Biochemist: The target is a DNA-binding protein from Chitinophagaceae, possibly just one domain of it, and the binder is an antibody Fv.

The target sequence is: MAEVLNSGQSRTAENGLSSVEEPLLSRQQMAAELNISLVTLTDWMKKGLPYLRMNGRVYFRRSEVIASMRHNVLK

The starting design is: VH: QVQLQESGPGLVKPSETLSLTCAVSGYSSISGLYLGWIRQPPGKGLEWIGSIEPGVSTNYNPSLKSRVTISVDTSKNQFSLKLSSVTAADTAVYYCAGIGPFLNAFDNWGQGTLVTVSS VL: QSVLTQPPSVSAAPGQKVTISCSGSSSNIGSNDVSWYQQLPGTAPKLLIYDDSERESGIPDRFSGSKSGTSATLGITGLQTGDEADYYCGTQDDSNLWVFGGGTKLEIK

Predicted structure:
Amino acid sequence: MAEVLNSGQSRTAENGLSSVEEPLLSRQQMAAELNISLVTLTDWMKKGLPYLRMNGRVYFRRSEVIASMRHNVLK
Amino acid sequence: QVQLQESGPGLVKPSETLSLTCAVSGYSSISGLYLGWIRQPPGKGLEWIGSIEPGVSTNYNPSLKSRVTISVDTSKNQFSLKLSSVTAADTAVYYCAGIGPFLNAFDNWGQGTLVTVSS
Amino acid sequence: QSVLTQPPSVSAAPGQKVTISCSGSSSNIGSNDVSWYQQLPGTAPKLLIYDDSERESGIPDRFSGSKSGTSATLGITGLQTGDEADYYCGTQDDSNLWVFGGGTKLEIK
């Protein structure tokens, strides 16, 4: 009973892909994913929920939002 | 309360440069805001001229781009419009307006200032 | 001609309702949030609706917004004489340029 492991290459590819190509979510998409109202989303942004603005639009990275909630950075 | 206020000459001669300043109050800094100029010829609709995100980007209406410069002075919480080579077609009420840090729509507007282009 | 098409005017009696349409394309309304602005005579525009359907603070719930495909609609119920104004839709397009509708004059008869 023998199993061949090929681990090093998949970890590197996985890290490179996820950080560069993560889709940006709009306010409506992020609120829907969190199952909250847009008013609540705005309140969370005022309290430190991470977002970015590009060309006048607010966007979110899911990974950053989840990380902020896991570390309880919302006040 | 956030307030925006336009200032500048109300009369500009043809071929000269229209120059306006918008003072922004109610924020400690205008960094992080999306700040725009929008005009309205008498009896007509709104026309976006351009916008600036301080330290990030500037975007202009393609129909005006060759004649427009928008700039910011973050130390004074002011941003400005220069529109060169004006003609009578540039006579309009000029508004400055802002999109706050959390929304995607112009939620704050100045009261507007009429600029007339005439000899 | 405006990139976003609105009727030039609409009218209704006090207490009634109206809708104001805003027609665009897949590269503006179809993929971007719509906002609506009220301009009372002699005043600056004021934000009414953002994110297609969210009311700005202080806007009564008789104002509503919706979007379907490449068209957006502003609804106003319980019309009052103070609602006589010009109404504009606006959005950013996919090239990050702001575009506005031509405006709709609401008359209360």

What does the site look like?

Structural biologist: It has a helical part, including R27, Q28, L38, V39, M45 and K46, and a stretch of strands and loops from Y51 to Y59. I mark binder residues HC or LC, for heavy or light chain, and number each chain sequentially rather than by an antibody scheme. Every structure, and every gain, loss or neutral effect, is computed rather than measured.

Biochemist: Each step edits the best design so far, the template. What happens with LC N96→Y?

Structural biologist: Predicted affinity increases, and this becomes the template. In CDR-L3, the asparagine rests against target N55 and hydrogen-bonds to R57, whereas the tyrosine packs against both. Nearby, LC D33 trades its bond to target Q28 for a salt bridge with R57, and LC N32 and LC D93 lose their bonds to that arginine. A broad ring plausibly suits the flat amide and guanidinium groups here.

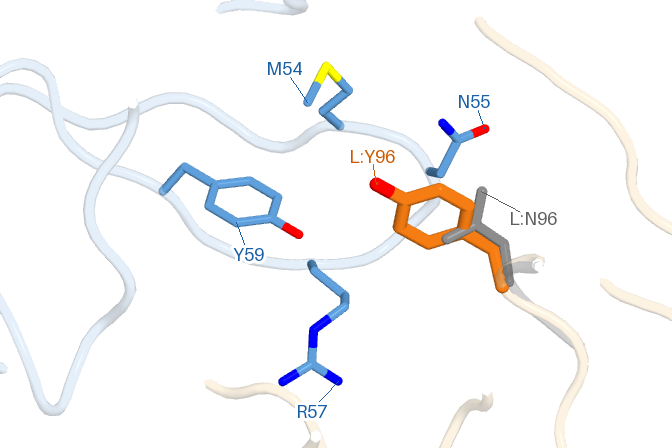
LC N96→Y near target N55 and R57, with the old binder laid onto the new pose; the old side chain is gray, the new one orange and the target's residues blue. In every panel, a dashed line is a polar contact in that particular model; only those that persist from model to model count as bonds in the text.

Biochemist: What about HC F102→I?

Structural biologist: It is predicted to bind far more weakly. This CDR-H3 phenylalanine lies against target M45, K46 and Y51 while its backbone bonds to R27. The variant has no reliable pose, so I can only infer that a shorter, branched side chain replaces the ring poorly.

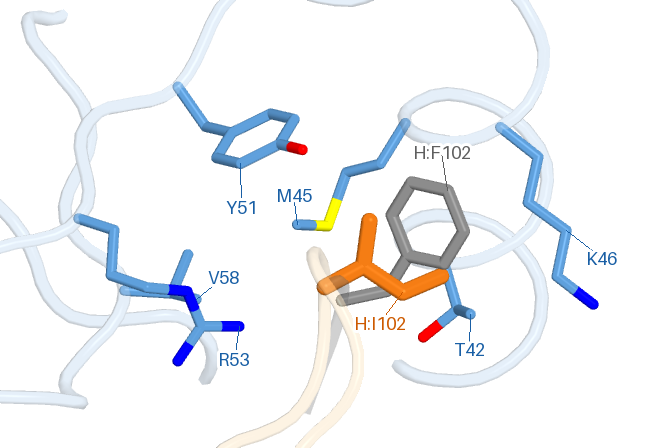
HC F102→I beside target M45, K46 and Y51.

Biochemist: And HC P101→L with LC Y96→D?

Structural biologist: The pair ranks much lower. Leucine keeps the proline's backbone bonds to target Y51 and R53. Aspartate hydrogen-bonds to target N55 and swaps the ring's packing on R57 for a salt bridge, while LC D33 loses its own bridge. Lost loop rigidity or lost packing could be responsible, but this step cannot separate them.

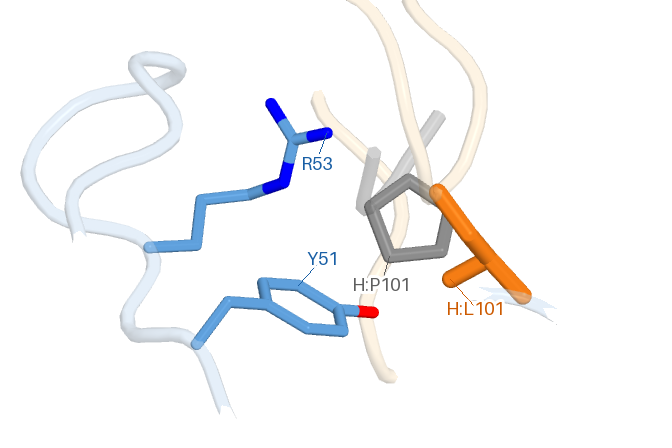
HC P101→L with target Y51 and R53.

Biochemist: Suppose HC P101→L comes with LC Q92→N instead?

Structural biologist: Predicted affinity decreases sharply. In the template, LC Q92 bonds to the backbone of target N55 and both bonds to and lies against R57. Asparagine is one carbon shorter and may not reach, though the variant's pose is too uncertain to tell. The proline edit is a shared suspect, but it is not isolated.

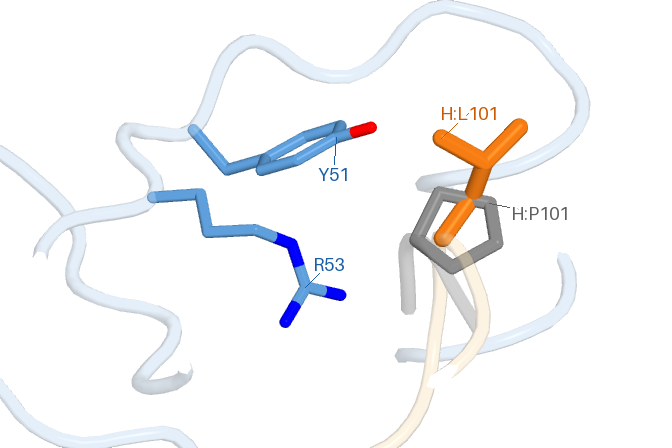
Target Y51 and R53 around HC P101→L.

Biochemist: How do HC F102→W and LC D33→S fare?

Structural biologist: They are expected to reduce affinity greatly. Tryptophan touches the same target residues as phenylalanine. Serine, in CDR-L1, gives up the salt bridge to target R57 and only grazes Q28, and HC N104 stops packing against R57. New hydrogen bonds elsewhere do not compensate. The bulkier ring, the missing charge or both may be the cost.

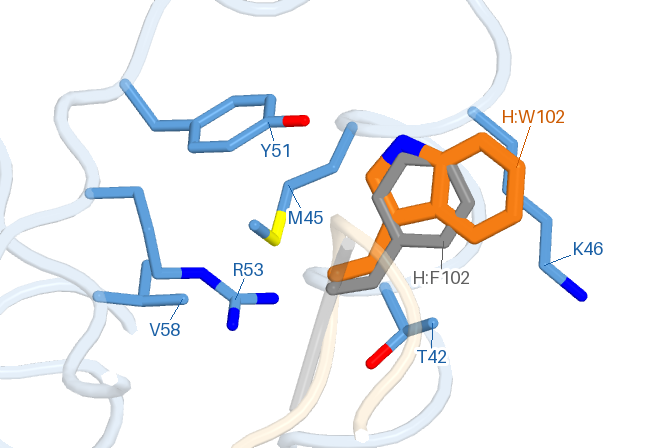
HC F102→W among target M45, K46 and Y51.

Biochemist: What comes of HC Y34→Q with LC N32→E?

Structural biologist: That combination is predicted to be very damaging. The CDR-H1 tyrosine sits against target G56, while LC N32 only brushes R57. A ring can lie close to glycine's exposed backbone, so removing it may matter, but without a trustworthy pose I cannot assign the loss to either edit.

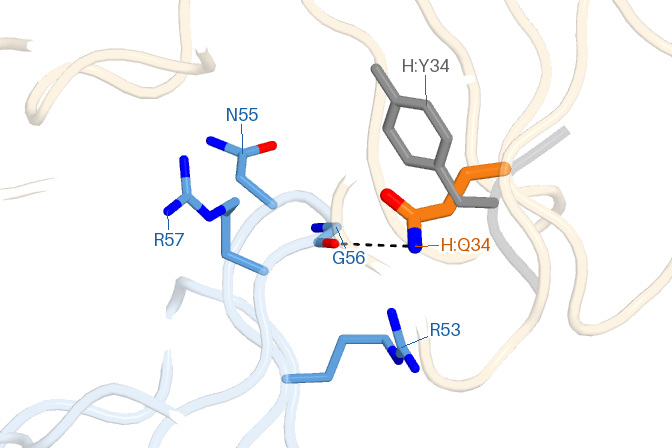
HC Y34→Q near target N55 and G56.

Biochemist: And HC V56→P with LC Y96→E?

Structural biologist: This ranks lower. HC position 56, in CDR-H2, makes no lasting target contact with either side chain. Glutamate hydrogen-bonds to target N55 but lacks the tyrosine's packing on R57, and HC E53 stops packing against target R53. That fits a preference for the ring, although proline could also disturb its own loop.

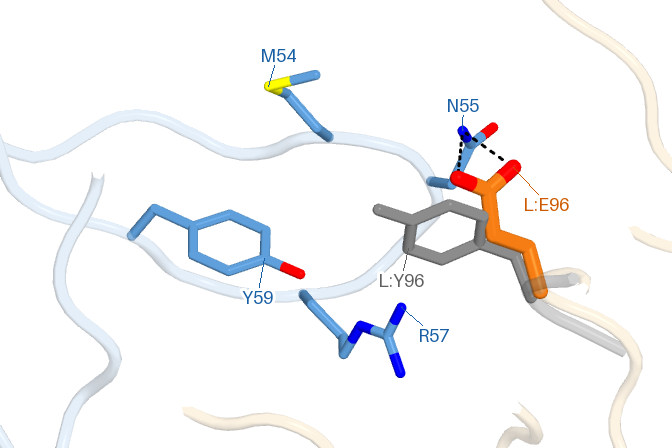
LC Y96→E beside target N55 and R57.

Biochemist: What does HC N104→D do?

Structural biologist: It is predicted to be tolerated, ranking about the same, so the template stays. The asparagine packs against target R57 and bonds to the V58 backbone, while aspartate only skims them. Other contacts shift: HC G32 and HC I99 gain backbone bonds to target R53 as HC L103 loses one, and the LC D33 salt bridge goes. Gains and losses may roughly cancel.

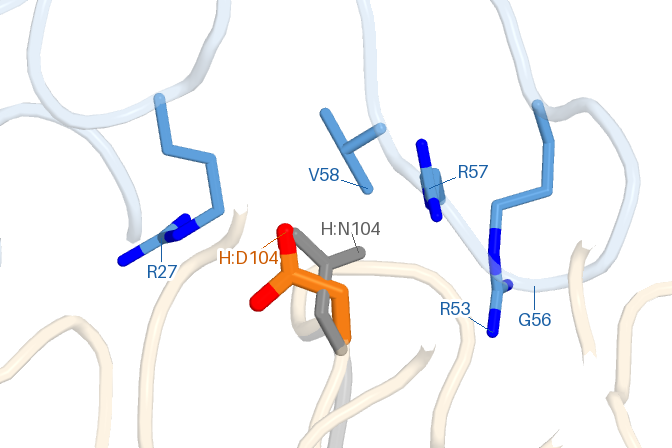
HC N104→D with target R27, G56, R57 and V58.

Biochemist: How about LC Y96→N with LC L97→K?

Structural biologist: The variant is predicted to bind more weakly. The restored asparagine packs only against target N55, and its neighbours largely resume their starting bonds. LC position 97 has no steady contact before or after. This agrees with the first step, though lysine's positive charge might also be unwelcome near an arginine-rich site.

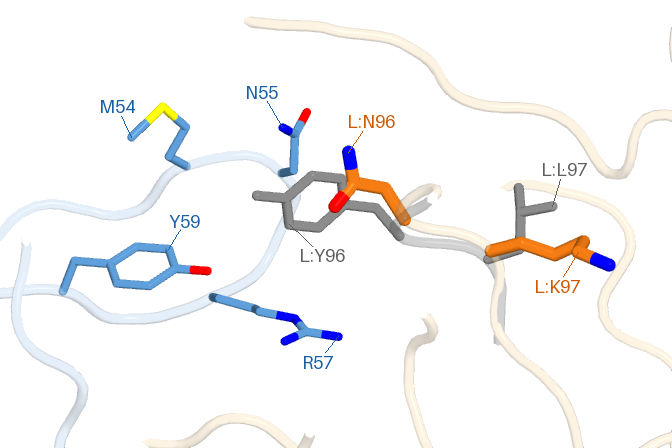
LC Y96→N and LC L97→K, with target N55, R57 and Y59.

Biochemist: What is the result for LC D51→Q with LC Q92→E?

Structural biologist: A large decrease in predicted affinity. LC D51, in CDR-L2, forms a salt bridge with target R27, makes a backbone hydrogen bond with Q28 and leans on L38. Neutral glutamine cannot keep that bridge, and glutamate at LC position 92 cannot donate a side-chain hydrogen bond to the target N55 backbone. Both explanations are inferences, since no dependable pose emerges.

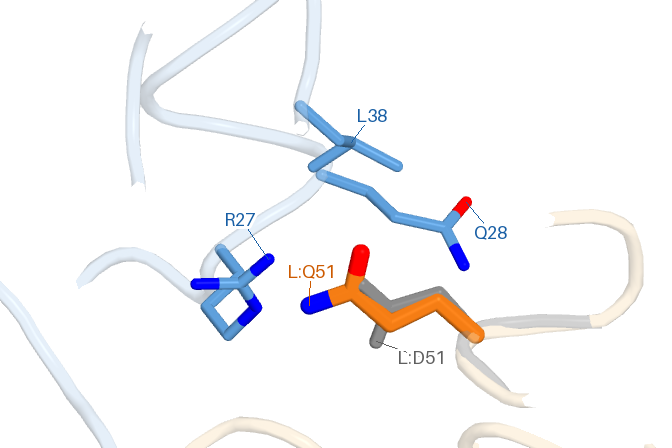
LC D51→Q near target R27, Q28 and L38, with the variant laid onto the earlier design's pose.

Biochemist: And HC E53→Q with LC Y50→D?

Structural biologist: Together they are expected to enhance affinity, and both enter the template. The CDR-H2 glutamate packs against target R53 and bonds to the G56 backbone. Glutamine keeps both contacts and adds bonds to the backbones of target R53 and N55, perhaps because its amide can donate as well as accept. HC S57 and HC N59 also gain bonds to target N55, though the LC D33 salt bridge is among the losses. The framework residue at LC position 50 goes from grazing target R27 to no stable contact. The contacts point toward glutamine, but neither edit is tested alone.

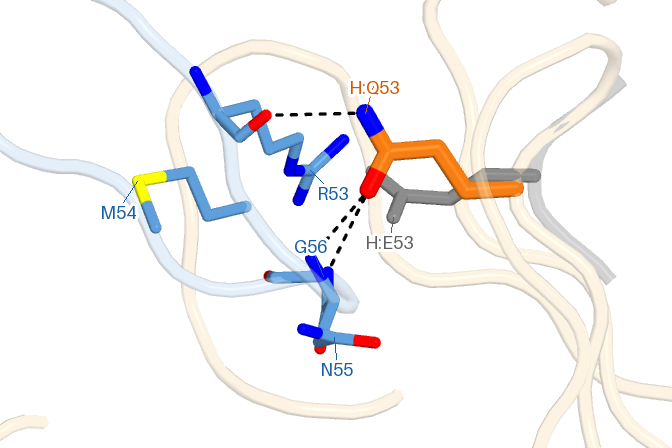
HC E53→Q alongside target R53, N55 and G56.

Biochemist: What follows from HC P101→F with HC L103→I?

Structural biologist: The design ranks far lower. Both positions keep their backbone bonds, to target Y51 and R53 respectively, and phenylalanine adds one to R53. Elsewhere, HC G32 and HC N59 lose their hydrogen bonds. These changes hardly explain so large a drop; altered CDR-H3 shape or flexibility is one possibility.

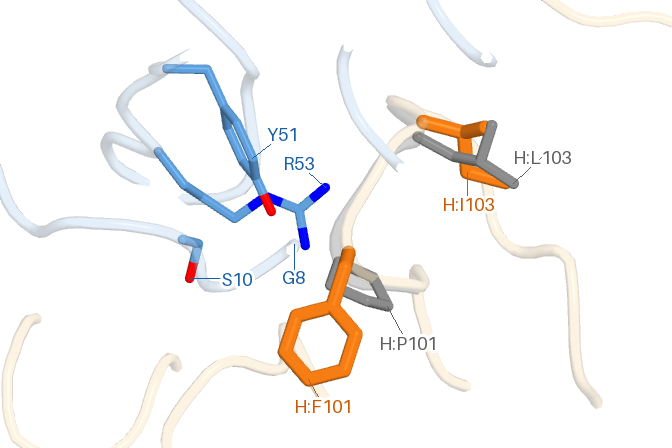
HC P101→F and HC L103→I near target Y51 and R53, with the old binder laid onto the new pose.

Biochemist: And HC L103→E alone?

Structural biologist: Predicted affinity decreases. The backbone bond to target R53 persists, but glutamate gains no salt bridge, and LC D93 loses its backbone bond to target R57. The new charge may pay for shedding water without finding a partner, even on this basic surface.

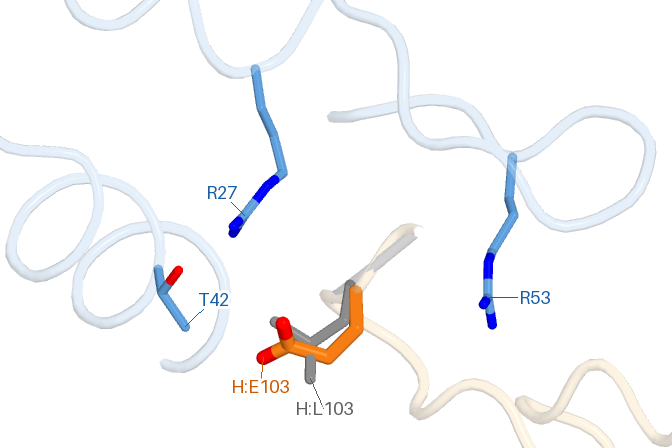
HC L103→E with target R27, T42 and R53.

Biochemist: What about HC Q53→E with HC N104→G?

Structural biologist: It is predicted to bind much more weakly. Glutamate keeps bonds to the backbones of target N55 and G56 but lets go of R53. Glycine abandons target R57 and V58, and neighbouring CDR-H3 backbone bonds rearrange. Since aspartate at HC position 104 weakens those same contacts without penalty, glycine's flexibility or the loss of glutamine seems a likelier cause.

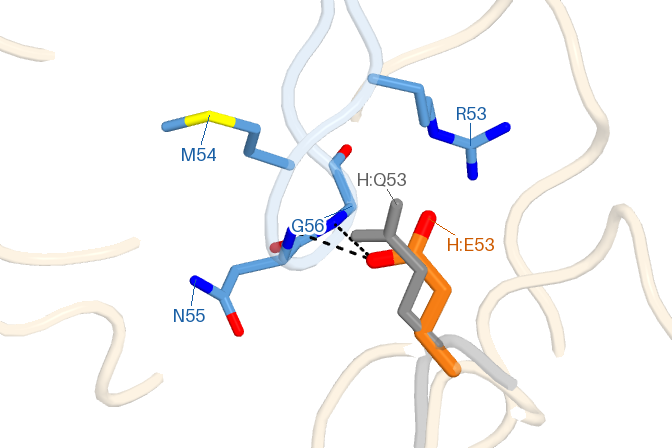
HC Q53→E beside target R53, N55 and G56.

Biochemist: How does HC G32→R with LC Y96→L compare?

Structural biologist: That pair is expected to reduce affinity. Arginine keeps the glycine's backbone bond to target R53 and adds no contact. Leucine packs against target N55 but not R57, and HC N59 and LC D93 lose hydrogen bonds. Hydrophobicity alone may not replace the ring, although the added arginine could contribute too.

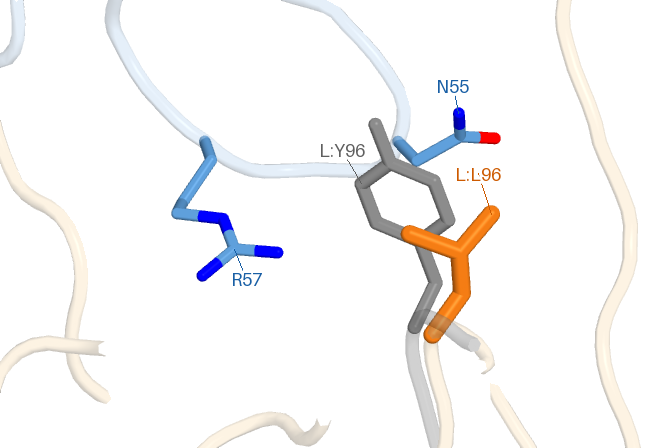
LC Y96→L near target N55 and R57, with the old binder laid onto the new pose.

Biochemist: And HC F102→V?

Structural biologist: It is predicted to be severely damaging. Valine still touches target M45, K46 and Y51 and keeps the backbone bond to R27, so the contacts alone do not explain it. Taken with isoleucine, it suggests that small branched side chains cover this patch less well than a phenyl ring.

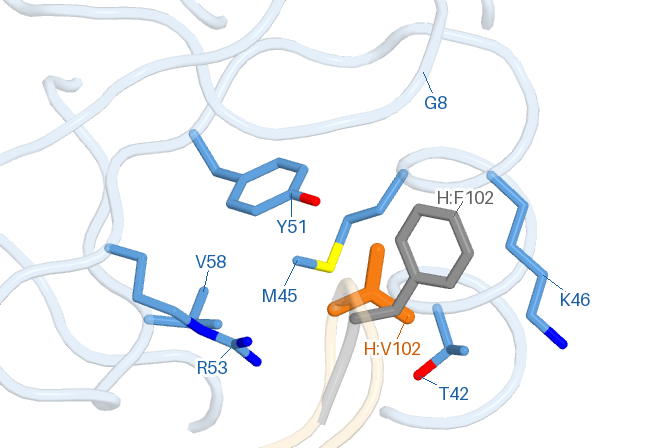
HC F102→V among target M45, K46 and Y51, with the old binder laid onto the new pose.

Biochemist: What happens with LC D50→L and LC E54→M?

Structural biologist: The variant is predicted to bind more tightly and becomes the template. In CDR-L2, glutamate lies against target L38, whereas methionine reaches both L38 and V39. LC position 50 still has no steady contact, and LC Q92 gains a backbone bond to target R57. A flexible nonpolar side chain plausibly suits that hydrophobic helical patch, but the gain belongs to the pair.

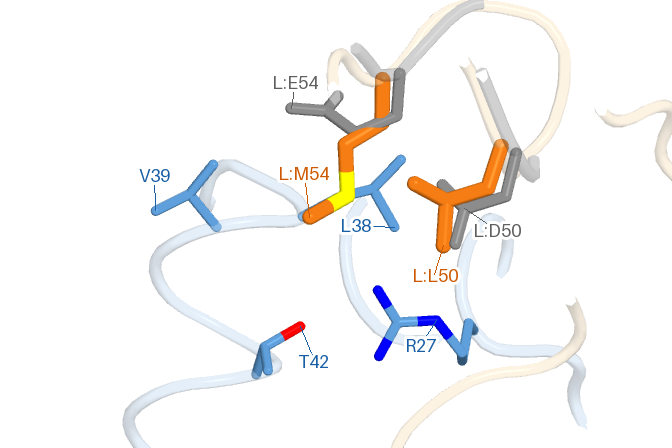
LC E54→M and LC D50→L, with target R27, L38, V39 and T42.

Biochemist: Which design is best overall?

Structural biologist: That last template, which ranks far higher than the start and has a confidently predicted interface. Relative to the start, it carries HC E53→Q, LC Y50→L, LC E54→M and LC N96→Y.

Its sequence is: VH: QVQLQESGPGLVKPSETLSLTCAVSGYSSISGLYLGWIRQPPGKGLEWIGSIQPGVSTNYNPSLKSRVTISVDTSKNQFSLKLSSVTAADTAVYYCAGIGPFLNAFDNWGQGTLVTVSS VL: QSVLTQPPSVSAAPGQKVTISCSGSSSNIGSNDVSWYQQLPGTAPKLLILDDSMRESGIPDRFSGSKSGTSATLGITGLQTGDEADYYCGTQDDSYLWVFGGGTKLEIK

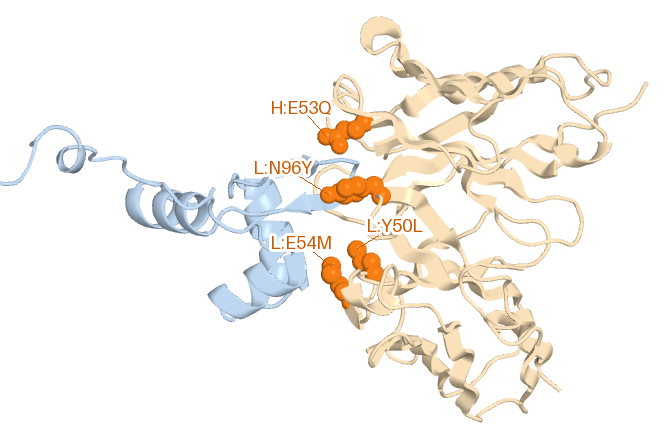
The whole final complex, with the target pale blue, the binder pale orange and side chains that differ from the start as orange spheres.

Biochemist: So what does this target want from a binder?

Structural biologist: The predictions favor a CDR-H3 whose backbone bonds to target Y51 and R53, with HC F102 against target M45, K46 and Y51, flanked by HC P101 and HC L103. They favor an aromatic LC Y96 over target N55 and R57, which in the final model also hydrogen-bonds to Y59. With support only from paired edits, they favor an amide at HC position 53 for the target's backbone, an acidic LC D51 facing target R27, a nonpolar LC M54 on target L38 and V39, and keeping HC Y34 and LC Q92. HC position 104 accepts asparagine or aspartate.

They argue most directly against small branched side chains at HC position 102 and glutamate at HC position 103. Every pair that replaces HC P101 or LC Y96 also ranks lower. Despite the target's arginines, the predictions favor fitted packing and backbone hydrogen bonds over simply adding negative charge.